Substitutions in a minibinder against the Bacillota ribonuclease P protein component

The binder covered a surface of the ribonuclease P protein component formed by its N-terminal helix, neighbouring strands with an exposed tyrosine, and two lysine-bearing segments. All structures and binding effects described here were computed, not measured.

Target sequence: MDKSVRLRDNREYNVVYKRGKTYYNRNFSLVVYNSKKGTRIGFSVTKKYGNAVERNRIKRKLREIVRLNFSEFDKGLDMVIIPKKNTEDLTYKQLESALLHVCRKASNKKCQK

Starting binder, 86 residues: GLEELMELIREIVEENGGQISRDELFELAEEYAEEFEEAVRYAEENGYSDVTIDDDADEDDRVVIYVQTVLRIFDKRGFNVFLVED

Predicted starting complex, target first:
């Protein structure tokens, strides 16, 4: 995933948490905020999810899904993607489908530009 | 109650240079779920937030909303709580 579309520093994450709207499905929580700075994607994987190896593995899978499907994510919004523990049991295709599903639930923010 | 929870979080934040880790705040939201639910009601009653929790929200969704709510309450009260991602 290209660095230009990453949420990078803690200040950016804090704004999304404080001002964003939360969407969810069975496998993800997603916090979305229109900062008017273009598309920026971040991941928040807590220690409850697993050990460092497991957390890095889920982050890599999600980054690849976003990279390969960027047109679905490129909505001019800040997004914090929070995978739930049950994603560890999903195949790659199931994970991809679930992430795209929650992202589409949040797409109504396009009309507020 | 809510004010005791807010004092606990404030103490952690002050001891850590104005910061609290994401993992620590999420863990508190899981441990003190009842107090965080009170925070949601408080925020709604005082117009600090219009966030609602749907009937189909699970425990993980609730934790995210709880964290958002407490950060907003601190912000409205003039206490900067800075969440740190790991």

The binder's fourth helix lay across target K18, T22 and I82, and the preceding loop reached target Y24 and K84. Its second helix met target S44 to K48, while its C-terminal strand ran along target N10 to Y17. Each variant was made from the template, meaning the best design up to that point.

1. Bearing D60E and D61S, the binder was predicted to bind more strongly. Position 60 exchanged a salt bridge with target K48 for a hydrogen bond to the target K85 backbone. Position 61 lost its bond to target S29, and its salt bridge with target K84 became a hydrogen bond. Less crowding of negative charge near that lysine may have helped. This variant became the template.

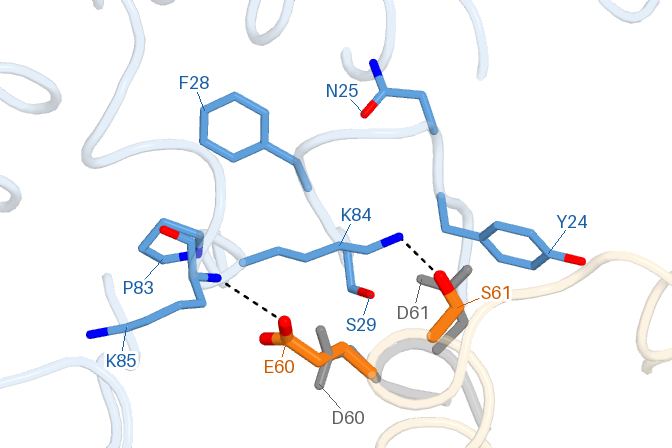
D60E and D61S near target Y24, S29, K84 and K85, with old side chains gray, new ones orange and target residues blue. Each close-up shows one of several predicted models, with close polar atoms joined by dashes; the description keeps to bonds found in a majority of the models.

2. With D54P, E60D and S61D, the modelled association seemed to deteriorate. The two reversions restored position 61's salt bridge to target K84 but removed the bond to target K85. Proline, which lacks a backbone NH and a polar side chain, rested against target Y24 without the aspartate's hydrogen bonds. The template was retained.

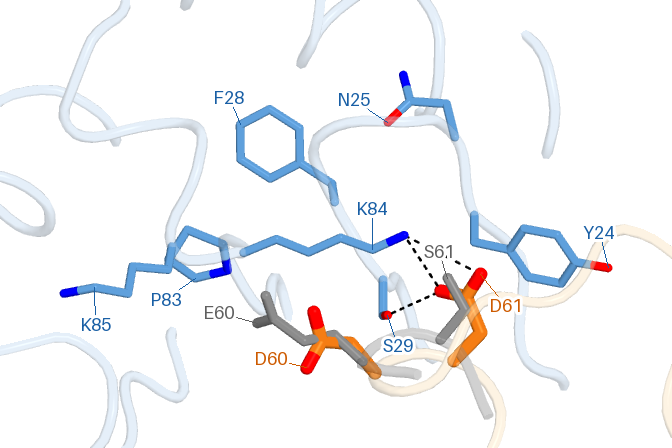
S61D and E60D near target Y24, S29, K84 and K85.

3. The R22Y/A57T/L83Q variant looked, in prediction, like a far worse binder than the template. Binder Y22 left target S44, V45 and T46 for N14 and Y17, and position 83 lost its backbone bond to target N14 and its packing against Y17. Binder T57 hydrogen-bonded to target Y24, but binder D54 ceased to. The cost could not be assigned to one substitution.

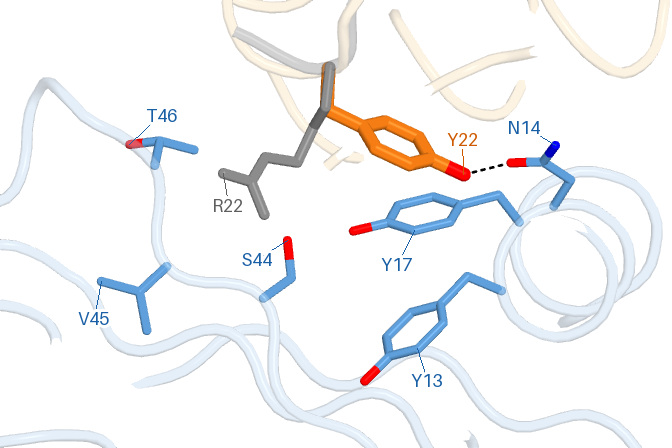
R22Y with target N14, Y17 and S44 to T46.

4. Per the model, binding after N80Q, F82H and D86Q moved downward. Binder F82 had lain against target N10, R11 and N14, whereas histidine only grazed the latter two, and binder V81 lost its backbone bond to target K18. Positions 80 and 86 made little or no contact in either form, suggesting that the smaller, more polar ring contributed.

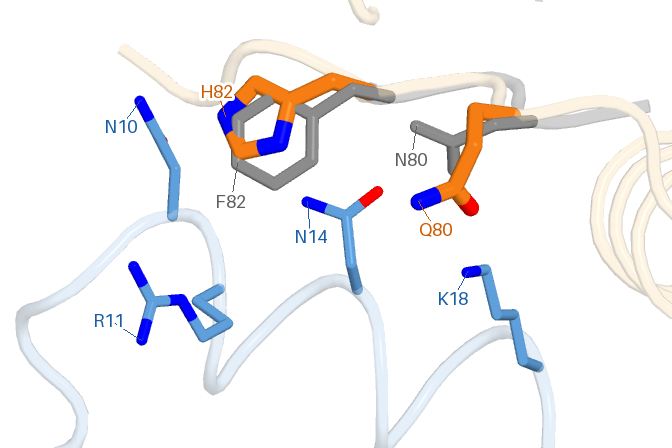
F82H and N80Q with target N10, R11, N14 and K18.

5. Bearing R22N, V84I and D86K, the binder had about the same predicted affinity. Asparagine kept the hydrogen bond to target S44 but not the arginine's contacts with V45 and T46, while binder I84 and K86 merely brushed target N10. New contacts between binder E85 and target S44 may have compensated. The template stayed.

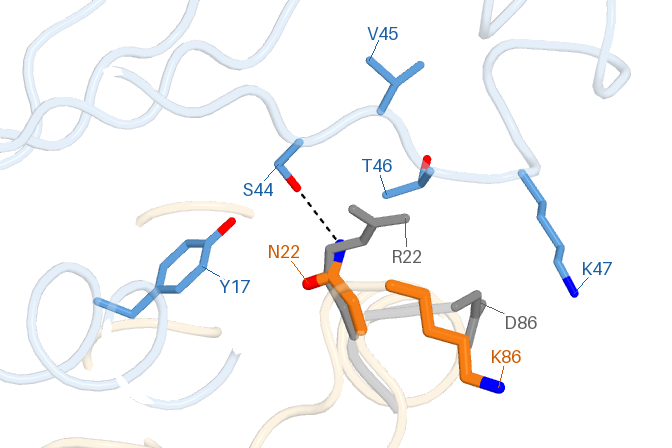
R22N and D86K with target S44 to K47.

6. With D50N, T52S and R72K, the computed association seemed to improve. Binder N50 settled against target G20 and K21, where aspartate had made no lasting contact. Binder K72 lay against target K18 in place of the arginine's bonds to the target backbone, and S52 stood clear. The wider footprint was a plausible cause, though not isolated. All three substitutions entered the template.

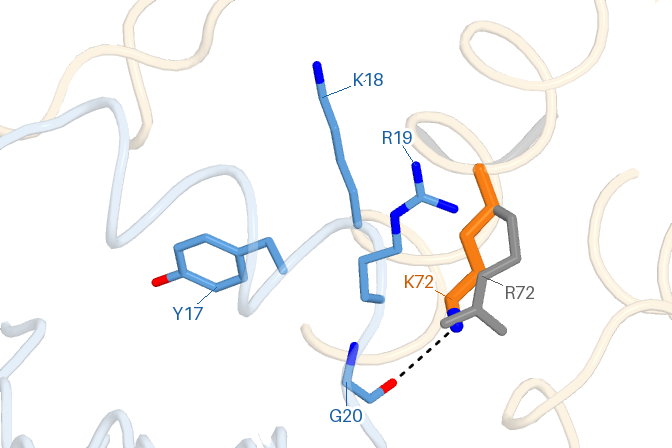
R72K beside target Y17 to G20.

7. The D54L/F82S variant was predicted to be a much worse binder than the template. Leucine lost all of the aspartate's hydrogen bonding and packing with target Y24, and serine kept only a faint contact with target N14. Loosening two separate parts of the interface together probably explained the large decline.

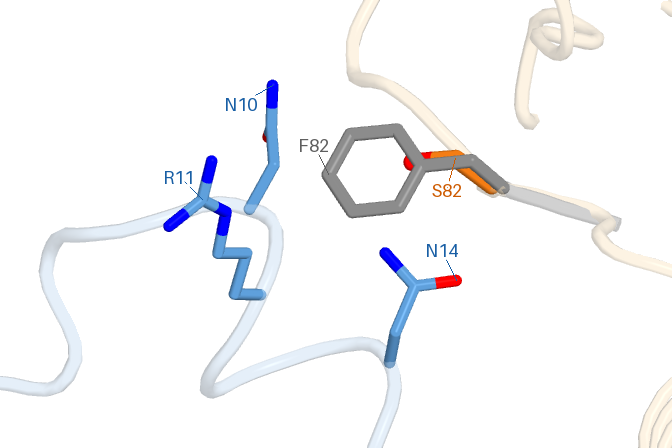
F82S facing target N10, R11 and N14.

8. Per the model, binding after R22S and F82T moved neither clearly up nor down. Binder S22 kept only a marginal contact with target T46, and binder T82 scarcely reached target N10 and N14. Binder L71 gained packing against target Y17, but the contacts did not explain why such losses were tolerated. Neither substitution was kept.

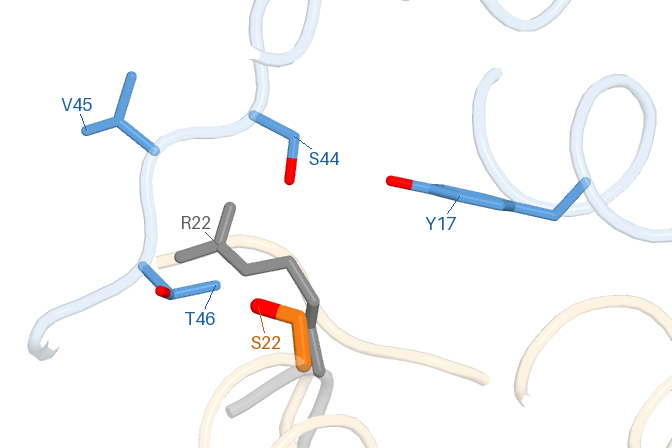
R22S with target Y17 and S44 to T46.

9. Bearing D23S, D54M and F82L, the binder was expected to bind less strongly. Serine lost the hydrogen bond to the target K47 backbone, and methionine hardly engaged target Y24. Leucine still covered target N10 and R11, but not N14. As in variants 2 and 7, a nonpolar residue at binder position 54 accompanied a decline, suggesting that polar contact with the tyrosine mattered.

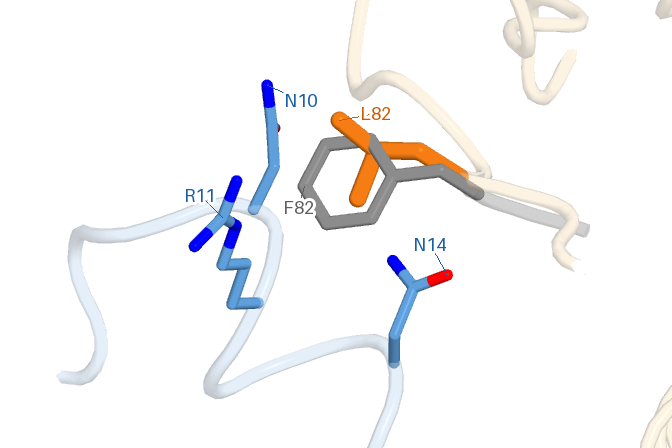
F82L facing target N10, R11 and N14.

10. With S49H and D58Q, the modelled association seemed to deteriorate sharply. Position 49 made no stable target contact before or after. Binder Q58 gained contacts with target R26, but offered target K84 only a neutral hydrogen bond where aspartate had formed a salt bridge. The added contacts apparently could not replace the charge pair.

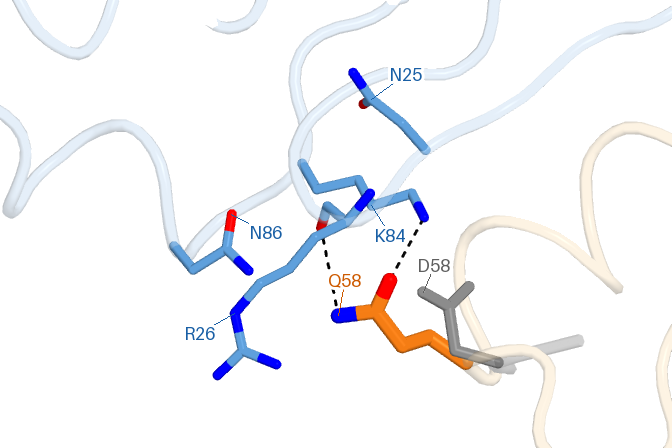
D58Q with target R26 and K84.

11. The A57L/D58Q variant looked, by computation, like a far worse binder than the template. Leucine lay against target Y24 as alanine had, while glutamine again gave up the salt bridge to target K84. Binder N50 also lost touch with target G20 and K21. Two large declines sharing D58Q implicated the lost charge, although that substitution was never tested alone.

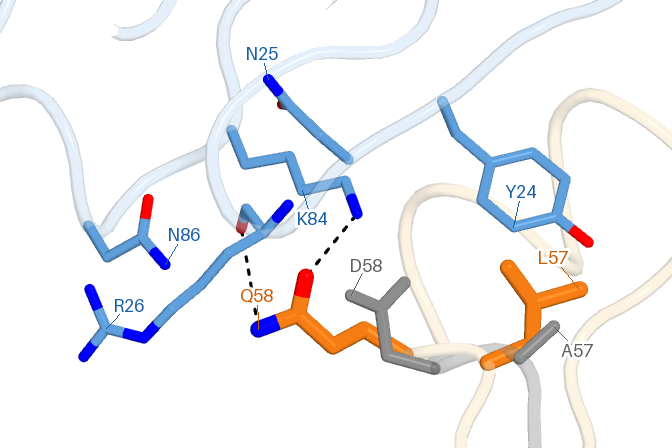
D58Q and A57L with target Y24, R26 and K84.

12. Predicted binding after S61D, K72R and F82L moved downward. Aspartate regained its bonds to target S29 and K84, and arginine those to the backbone of target K18 and G20. However, position 82 lost target N14, and binder D54 lost its backbone bond and packing with target Y24. Here, as in variant 2, an extra salt bridge at position 61 did not ensure a better design.

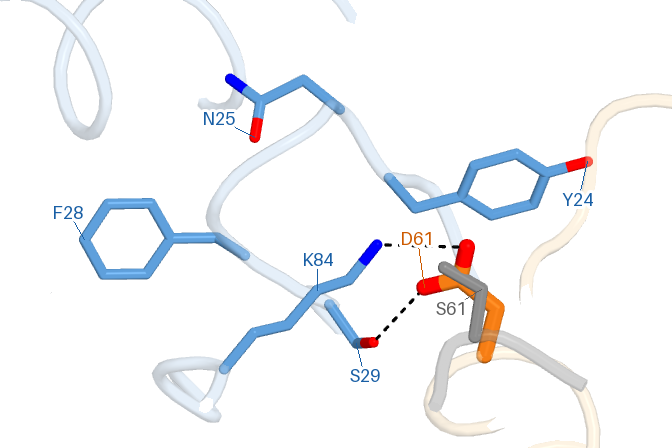
S61D with target Y24, S29 and K84.

13. Bearing E30Q, S61Y and Q68H, the binder was predicted to bind far less strongly. It could not be placed reliably on the target, so its new contacts were unknown. In the template, E30 had paired with target K48, the small S61 had sat by target Y24 and K84, and Q68 had hydrogen-bonded to target Y17, G20 and T22. Disruption at any of these sites might have been responsible.

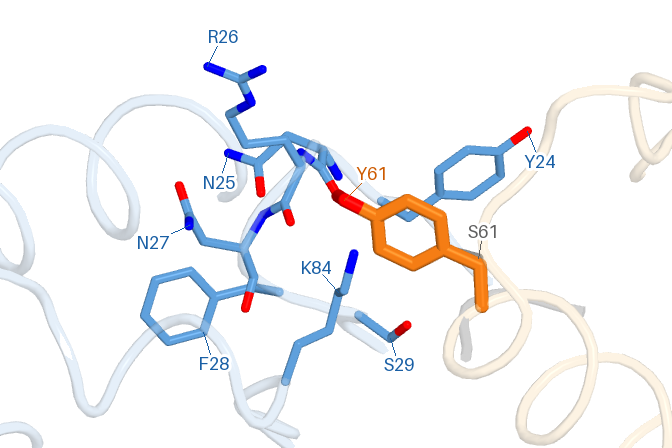
S61Y with target Y24, S29 and K84.

14. With E11R, E31Q and V63Q, the computed association seemed to improve. Binder positions 11 and 31 made no persistent contact, and Q63 only skimmed target K48. Binder V84 gained packing against target N10, while E30 lost packing against target K48 but kept their salt bridge. These small shifts did not account for the gain. This variant became the template.

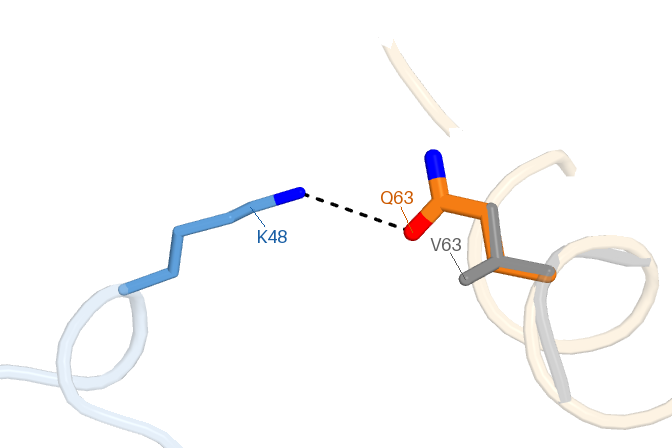
V63Q beside target K48.

15. The E30W/I65N/V84N variant looked, in the model, like a much worse binder than the template. Tryptophan lay against target K48 without the glutamate's salt bridge, and binder N65 lost the isoleucine's packing against target T22. Position 84 traded packing for a hydrogen bond with target N10. Losing both a charge pair and a nonpolar contact probably outweighed the new bonds.

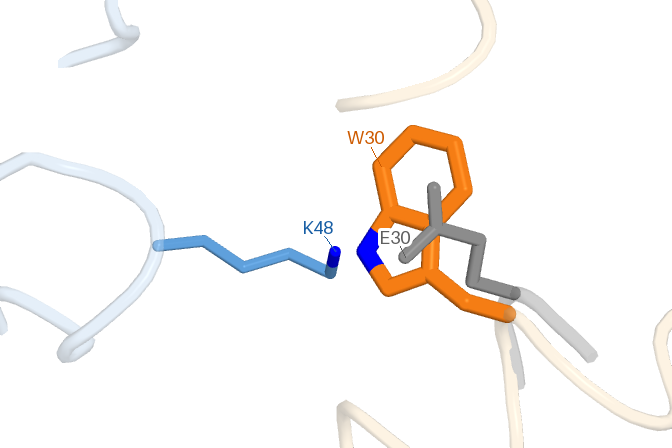
E30W beside target K48.

16. Per the model, binding after D23Y, Q63W and D86Y moved downward. Binder Y23 and W63 both pressed against target K48, but position 23 lost its hydrogen bond to the target K47 backbone. Position 86 abandoned a salt bridge with that same K47 for contacts with target N10 and Y13. Aromatic bulk seemed a poor exchange for acidic groups beside these lysines.

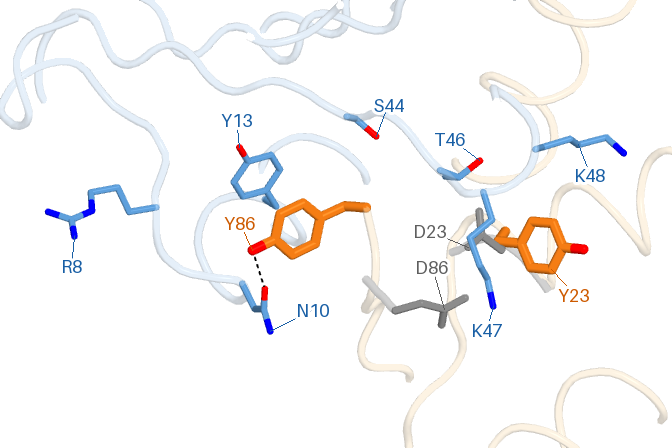
D86Y and D23Y with target N10, Y13, K47 and K48, the old binder superimposed on the new pose.

The best design was variant 14, which carried E11R, E31Q, D50N, T52S, D60E, D61S, V63Q and R72K. Its predicted binding was far better than that of the starting binder, and its interface was modelled with confidence.

Final sequence: GLEELMELIRRIVEENGGQISRDELFELAEQYAEEFEEAVRYAEENGYSNVSIDDDADEESRQVIYVQTVLKIFDKRGFNVFLVED

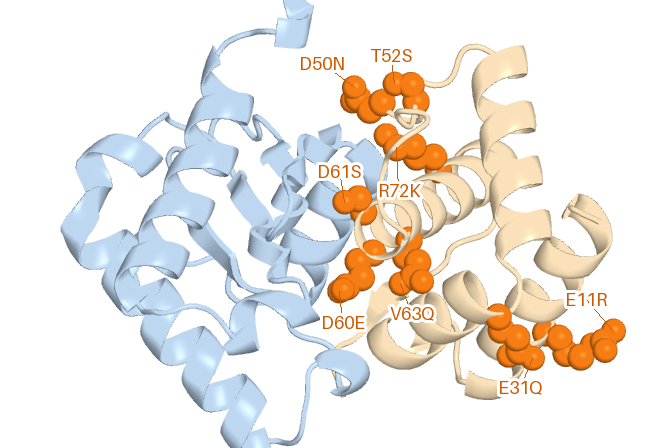
The final complex, with the target pale blue, the binder pale orange and side chains that differ from the start as orange spheres.

Because substitutions always came in groups, preferences at single positions remained inferences. The predictions favored acidic binder side chains facing the target's lysines, most clearly D58 opposite K84, and more tentatively D23, E30 and D86 around K47 and K48. Near target Y24 and K84, they favored a hydrogen-bonding aspartate at binder position 54, with glutamate at 60 and a small neutral serine at 61. Across target K18 to T22, the preferred binder combined nonpolar V64, I65 and L71 with the amides N50 and Q68 and a lysine at 72.

Along the target's N-terminal helix, the predictions generally favored hydrophobic F82 and L83 on the binder, although threonine at 82 was tolerated alongside R22S. Binder position 22 accepted arginine or smaller polar residues. The changes to avoid, by these predictions, were neutralizing binder D58, making position 54 nonpolar, making 65 or 83 polar, and introducing large aromatic residues at 22, at 61 or in place of the acids facing the target's lysines.